The target is a toxin from Gammaproteobacteria, with the sequence: MRFNVSREALEDLRAIGRYTQKIWGAAQRRKYLNGLDERFRFLATNPLISPLRAEFSPPVRIHHHDSHLIVYLVEDTHITIIRVLHGSMDIEAHLDN

The starting antibody Fv, numbered sequentially along each chain, is: VH: DVQLQESGPSLVKPSQTLSLTCSVTGDSFSSKVWSWIRKFPGNRLEYMGYVAPKGITFYNPSLKSRISITRDTSKNQYYLDLNSVTTEDTATYYCANELLDYWGQGTLVTVSA VL: DIVLTQSPATLSVTPGNSVSLSCRASQSIYKSLHWYQQKSHESPRLLIKYASRLVSGIPSRFRGRGRGTRFRLSINSVETEDFGMYFCQQSEEYPLTFGGGTKLEIK

Co-folded model of the target and the binder:
Amino acid sequence: MRFNVSREALEDLRAIGRYTQKIWGAAQRRKYLNGLDERFRFLATNPLISPLRAEFSPPVRIHHHDSHLIVYLVEDTHITIIRVLHGSMDIEAHLDN
Amino acid sequence: DVQLQESGPSLVKPSQTLSLTCSVTGDSFSSKVWSWIRKFPGNRLEYMGYVAPKGITFYNPSLKSRISITRDTSKNQYYLDLNSVTTEDTATYYCANELLDYWGQGTLVTVSA
Amino acid sequence: DIVLTQSPATLSVTPGNSVSLSCRASQSIYKSLHWYQQKSHESPRLLIKYASRLVSGIPSRFRGRGRGTRFRLSINSVETEDFGMYFCQQSEEYPLTFGGGTKLEIK
């Protein structure tokens, strides 16, 4: 199964990449972003591994990966990565817009 | 509103398979995720697992390979099979929706010789 | 598995007084914590979802709060119909897990 990445999630990934490279260098940036990509493929294959979060509109699923939260929608033939948020962030503040 | 109702035997002998049915009304059965939960004597609740569209399932590792959850979309029913039961499987069994905001009334199953 | 530890196990109260029940998670579950009431011979009844959202039809004397690993359910001015078992439940990851319960009983 495939995954799509939303515009907002692409912006999240770019910010993660900039921060990771600044603090730990290009090699760590590449490793971390590759790890996220592998996790997105894993979620596309296992879309129901995380419980549904019906408090959001539309309802989403949230999967923990290292220090980030992967927010995704399960659609008929694919999943959509909505956001990639730092684990310390207020999820409601970043999703209910 | 969704309504769920458990049915099946109230007494099962050790080593047999415990089999329960949940009948669902008032929702889009085939497109949703449906759960089984049990409550032991002494008020301990255990999430057993779910069945989802396309035959996707989750089983609590505590039940290992003893559990099977299946469904029949033509009857709006889903089923619990628990193999090789012992007296420790005596519990009240509930069906519920994915979010656990709708529960059946529960059915007590006693495992006894 | 995420372990939920409820305290106290039993809470005796005179109707009209207020009480607070505790639920602690073994790891952060953010706000994915729900509270149920179960009276004898009934199925669990959802009271509070997502830590603090009161379910429609539940009296406003029930209030939930908390995030992360520490959560509380408060009942302001307990009524006789409130006696029974209270469970917390997490929905952050599978398997879903429940606390061991708090029995609210008349003093």

Every structure and every effect on binding described here comes from computation, not measurement.

Versus the starting design, heavy-chain E98D + light-chain S91G is predicted to bind far worse. Heavy-chain Glu98, in CDR-H3, forms a salt bridge with target Arg61 and rests against target Leu52, while light-chain Ser91, in CDR-L3, only grazes target Pro51. Aspartate keeps the charge but is one methylene shorter, so it may fall short of the arginine, and glycine may loosen its loop. The variant cannot be placed reliably on the target, which leaves the cause open. The starting design remains the working design.

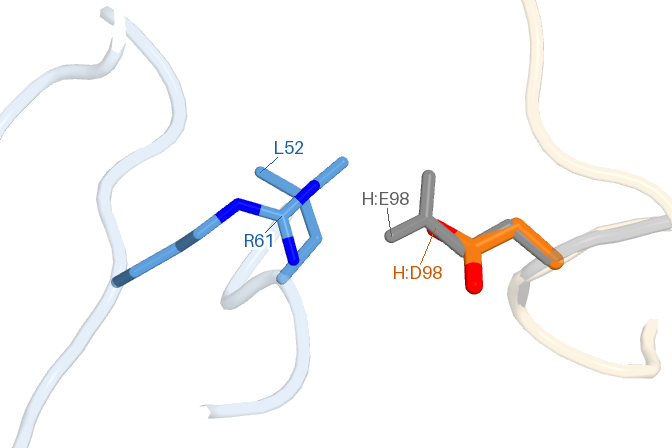
Heavy-chain E98D, laid onto the earlier design's pose beside target Leu52 and Arg61, with the old side chain gray, the new one orange and target residues blue. Only one of the repeated predictions is pictured each time, with dashes for its possible hydrogen bonds; some don't hold up in repeat predictions, and the text doesn't count them.

When you put heavy-chain Y50R + L99F into the binder, predicted affinity falls steeply. Tyr50, in CDR-H2, lies against target Leu48 and hydrogen-bonds to its backbone, and Leu99, in CDR-H3, fits against target Leu52 and Ala54. No dependable arrangement emerges for the variant. Arginine would bring a charge to a nonpolar patch, and phenylalanine may be too bulky for the leucine's place, but their effects cannot be separated. Neither change is kept.

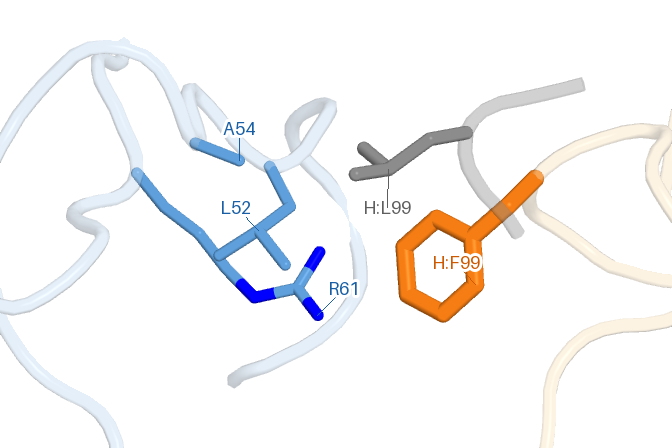
Heavy-chain L99F with target Leu52, Ala54 and Arg61.

Think of heavy-chain Y50F + light-chain Y94A as a large downgrade to predicted binding. The first change removes the hydroxyl that can bond to the backbone of target Leu48. The second strips CDR-L3 of a ring that lies across target Ile49, Ser50 and Pro51. Losing the ring sacrifices much more surface, making it the likelier cause, although the variant's position on the target is too uncertain to show this. The working design stays as it is.

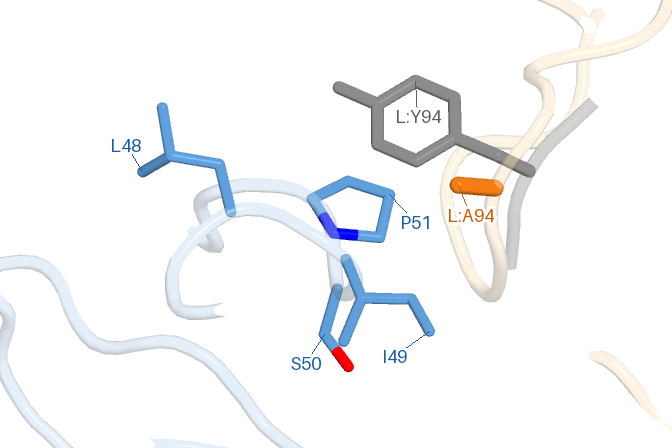
Light-chain Y94A with target Leu48, Ile49, Ser50 and Pro51.

The model says light-chain E92D + Y94K greatly weakens the interface. In the working design, light-chain Glu92 pairs with the charge of target Arg53 and both touches and hydrogen-bonds to target His64, while Tyr94 covers target Ile49 through Pro51. A shorter acid may not reach the same partners, and a flexible, charged lysine is a poor imitation of a flat ring. Both explanations are inferences, since the variant has no trustworthy modelled complex. The pair is discarded.

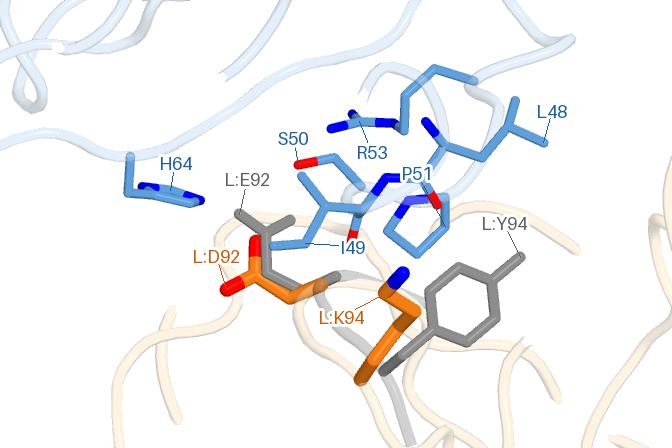
Light-chain E92D + Y94K, laid onto the earlier design's pose, with target Leu48 through Pro51, Arg53 and His64.

For heavy-chain A52G + light-chain K31Y, the computed call is better binding. Heavy-chain position 52, in CDR-H2, only brushes target Leu48 as either alanine or glycine. Light-chain Lys31, in CDR-L1, scarcely reaches target Glu92, and the tyrosine replacing it finds no consistent partner. Elsewhere, light-chain Leu96 loses its contact with target Pro51. The contacts do not explain the gain, and neither change can claim it alone. Both enter the working design.

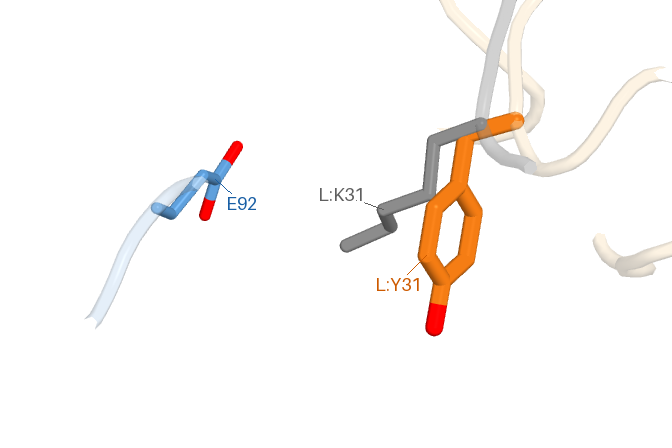
Light-chain K31Y with target Glu92.

Versus the working design, heavy-chain Y50F + light-chain Y50R is predicted to bind better. Heavy-chain Phe50 gives up the backbone hydrogen bond but still sits against target Leu48. In CDR-L2, light-chain Arg50 stays against target Glu55 and exchanges the tyrosine's hydrogen bond for a salt bridge, at the price of approaching the like charge of target Arg53. Light-chain Tyr30 also loses a hydrogen bond to target His64, and light-chain Arg53 no longer rests on target Glu55.

The new charge pair may outweigh these costs, though the two changes are not tested apart. Because phenylalanine is tolerated here, the earlier loss with heavy-chain Y50F + light-chain Y94A points more strongly to the alanine. Heavy-chain Phe50 and light-chain Arg50 are carried forward.

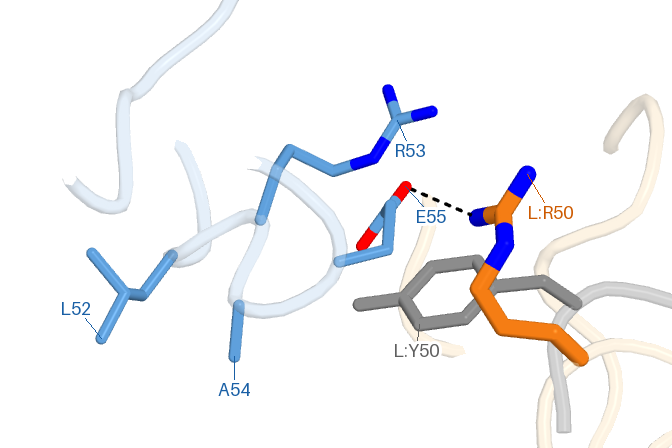
Light-chain Y50R with target Leu52, Arg53, Ala54 and Glu55.

When you put light-chain E92F into the binder, expected affinity drops sharply. At this stage light-chain Glu92 holds a hydrogen bond to target His64, whereas phenylalanine merely skims target Pro51. As a lone change, this ties the loss to position 92. The site appears to need a polar group that can meet the histidine, which a hydrocarbon ring cannot supply. The glutamate stays.

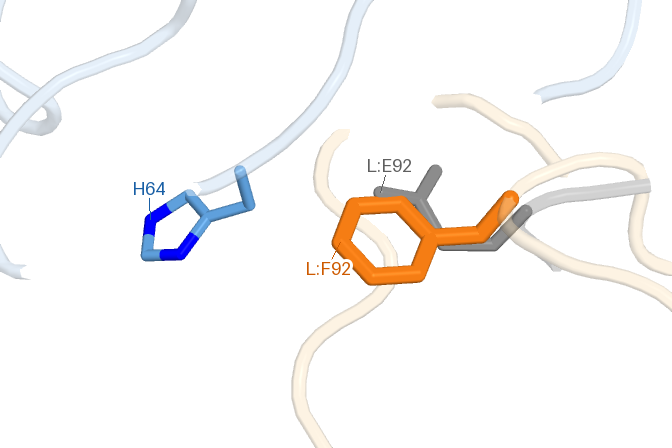
Light-chain E92F with target His64.

Think of light-chain R50A + Y94S as a severe downgrade to modelled binding. Alanine cannot reproduce the arginine's salt bridge with target Glu55, and serine is too small to span target Ile49, Ser50 and Pro51 as tyrosine does. The variant finds no convincing placement, plausibly because two separate patches lose their partners at once. The share of each change is unknown, and both are dropped.

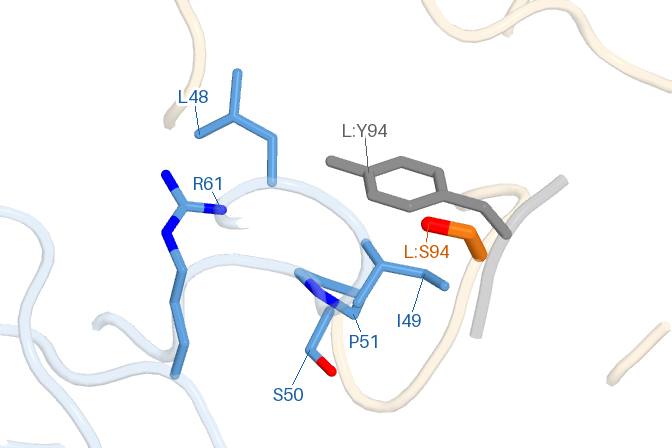
Light-chain Y94S with target Leu48 through Pro51 and Arg61.

The model says light-chain S32L strengthens the interface. Ser32, in CDR-L1, hydrogen-bonds to target Arg53 in the starting design but has no lasting contact in the working design. Leucine settles against that arginine, whose long side chain offers nonpolar surface as well as charge.

The neighbors shift too. Light-chain Tyr31 gains hydrogen bonds to target Arg53 and Glu55 and comes to lie against the glutamate. Light-chain Arg50 loses both its salt bridge to target Glu55 and its unfavorable closeness to target Arg53, and light-chain Arg53 loses its salt bridge to target Glu92. The benefit may therefore come from local rearrangement as well as from the leucine's own contact, and it survives the loss of salt bridges. Leu32 joins the working design.

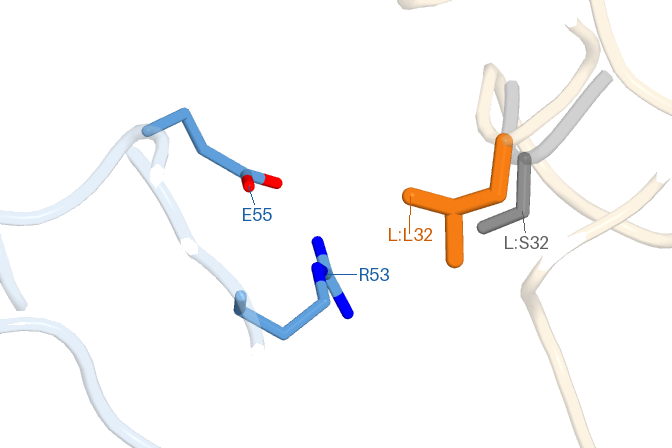
Light-chain S32L with target Arg53 and Glu55.

For light-chain E93N, the computed call is no real difference. Glu93, in CDR-L3, makes only glancing contact with target Pro51, and asparagine is similarly marginal beside target Ile49 and Pro51. The negative charge seems to contribute little, even though the glutamate next door is sensitive to replacement. The working design keeps Glu93.

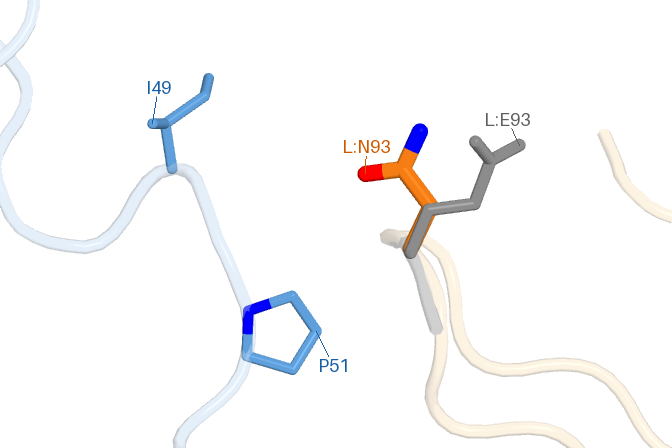
Light-chain E93N with target Ile49 and Pro51.

Versus the working design, heavy-chain G52M + light-chain R50Y is predicted to bind far worse. Heavy-chain Gly52 sits at the edge of target Leu48, and light-chain Arg50 lies against target Glu55. The variant's own contacts cannot be assigned with confidence. Methionine may crowd a place where alanine and glycine both fit. Tyrosine is the original residue at light-chain position 50, which casts suspicion on the methionine, but it might no longer suit the surroundings created by Leu32. Neither change is adopted.

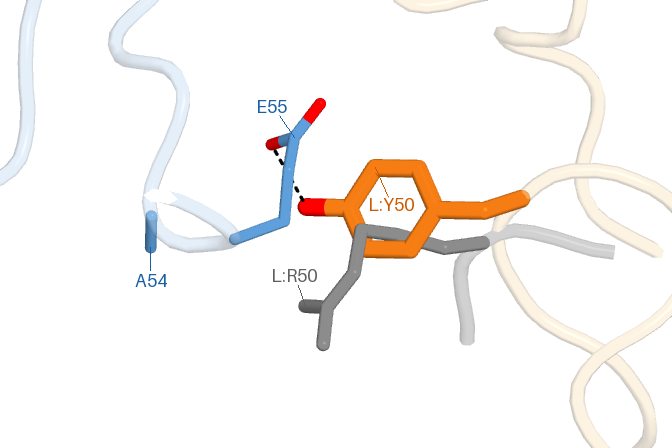
Light-chain R50Y with target Ala54 and Glu55.

When you put light-chain Y31F into the binder, predicted affinity falls. Tyr31 now hydrogen-bonds to target Arg53, Glu55 and Glu92 and presses against both glutamates. Phenylalanine lacks only the hydroxyl, yet maintains none of these contacts. This suggests that the hydroxyl anchors the ring in a charged patch where a purely nonpolar side chain has little to hold it. Tyrosine is retained.

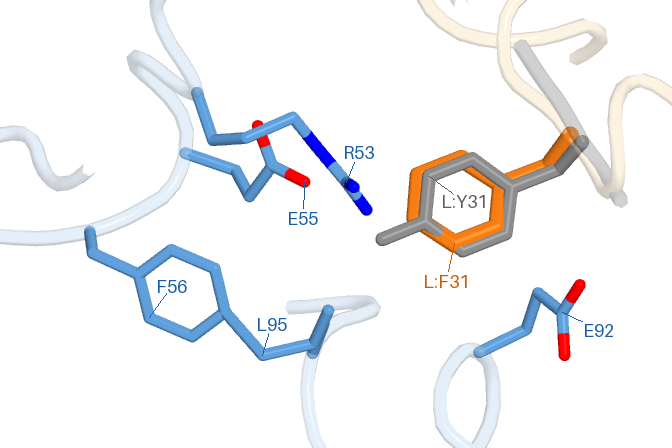
Light-chain Y31F with target Arg53, Glu55, Phe56, Glu92 and Leu95.

Think of heavy-chain F50Y + light-chain Y30L as roughly neutral for predicted binding. Heavy-chain Tyr50 recovers the hydrogen bond to the backbone of target Leu48 and keeps the ring contact. In CDR-L1, leucine fails to maintain the contact that light-chain Tyr30 makes with target His64. A gain and a loss may cancel, or both may be minor. The working design is unchanged.

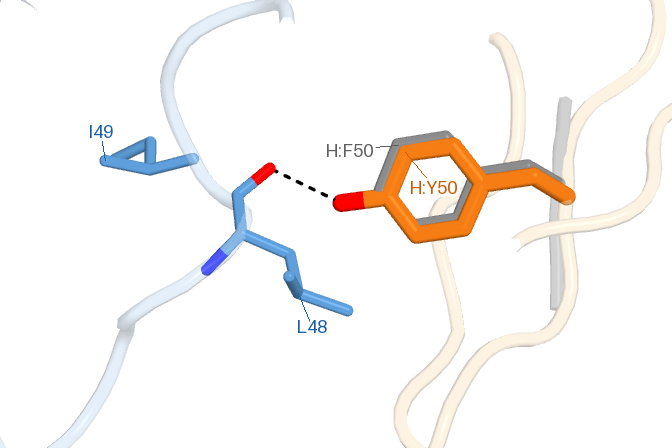
Heavy-chain F50Y with target Leu48 and Ile49.

The model says light-chain E93A leaves the interface about as strong as before. Alanine, like glutamate, hardly meets target Pro51. Together with the asparagine variant, this suggests that neither charge nor side-chain length matters much here among the residues tried. With no gain, the change is not carried forward.

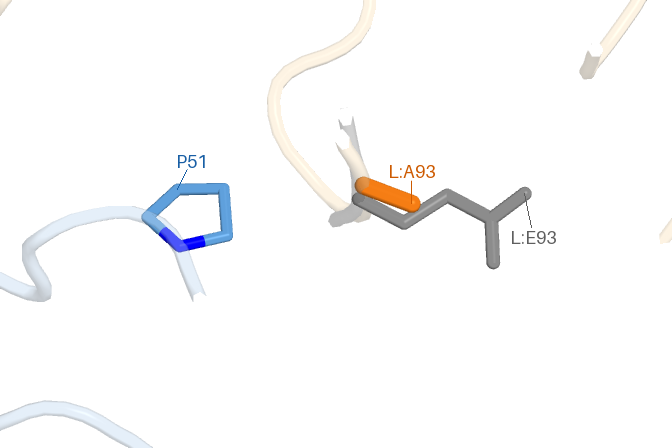
Light-chain E93A with target Pro51.

For light-chain Y94H, the computed call is about the same binding. Histidine keeps the contact with target Pro51 but gives up tyrosine's contacts with target Ile49 and Ser50. Aromatic rings often stack well on proline, so this may be the part of the interaction that matters most. That reading fits the large losses in the variants carrying alanine, lysine or serine here, although each of those has a second change. Tyr94 stays.

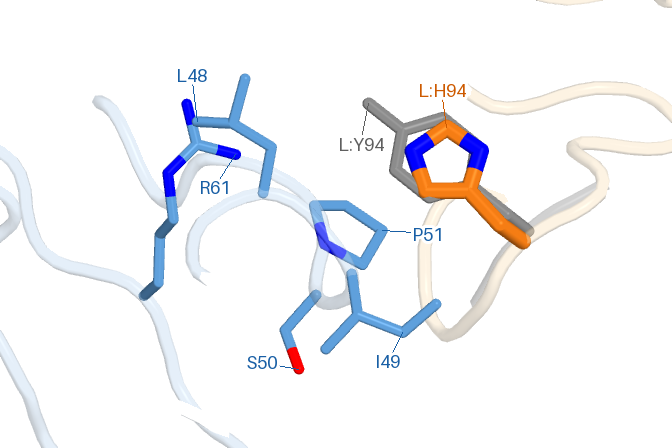
Light-chain Y94H with target Leu48 through Pro51 and Arg61.

The best design overall carries heavy-chain Y50F + A52G and light-chain K31Y + S32L + Y50R. It is predicted to bind far better than the starting design, and its interface is modelled with confidence.

Its sequence is: VH: DVQLQESGPSLVKPSQTLSLTCSVTGDSFSSKVWSWIRKFPGNRLEYMGFVGPKGITFYNPSLKSRISITRDTSKNQYYLDLNSVTTEDTATYYCANELLDYWGQGTLVTVSA VL: DIVLTQSPATLSVTPGNSVSLSCRASQSIYYLLHWYQQKSHESPRLLIKRASRLVSGIPSRFRGRGRGTRFRLSINSVETEDFGMYFCQQSEEYPLTFGGGTKLEIK

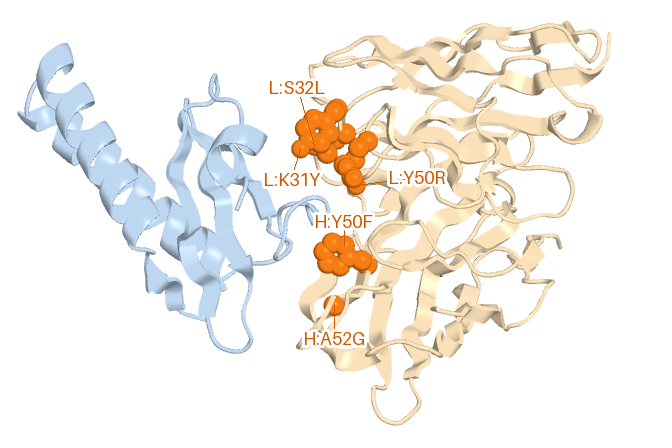
The whole final complex, with the target pale blue, the binder pale orange and the side chains that differ from the start as orange spheres.

The predictions favor a binder that covers the target's loop from Pro47 to Glu55 with nonpolar side chains and sets polar groups against its charged residues and their neighbors. On the heavy chain, Val33, Ile56 and an aromatic ring at position 50, either phenylalanine or tyrosine, gather around target Leu48. Heavy-chain Leu99 covers target Leu52 and Ala54, Glu98 pairs with target Arg61, and Lys54 bonds to the backbone of target Asp76. These assignments rest on modelled contacts and, at some positions, paired changes.

The clearest preferences lie on the light chain: tyrosine with its hydroxyl at position 31 for target Arg53, Glu55 and Glu92, leucine over serine at 32 against target Arg53, and glutamate at 92 for target His64. Light-chain position 94 appears to need a ring over target Pro51, with tyrosine and histidine both serving. Arginine at light-chain 50 suits target Glu55, though its benefit is never isolated, and position 93 is permissive.

The predictions argue against phenylalanine at light-chain 31 or 92. Less certainly, because the changes come in pairs, they also disfavor shortening heavy-chain Glu98 or light-chain Glu92, removing the ring at light-chain 94, trimming light-chain 50 to alanine, placing arginine at heavy-chain 50, and adding bulk at heavy-chain 52 or 99.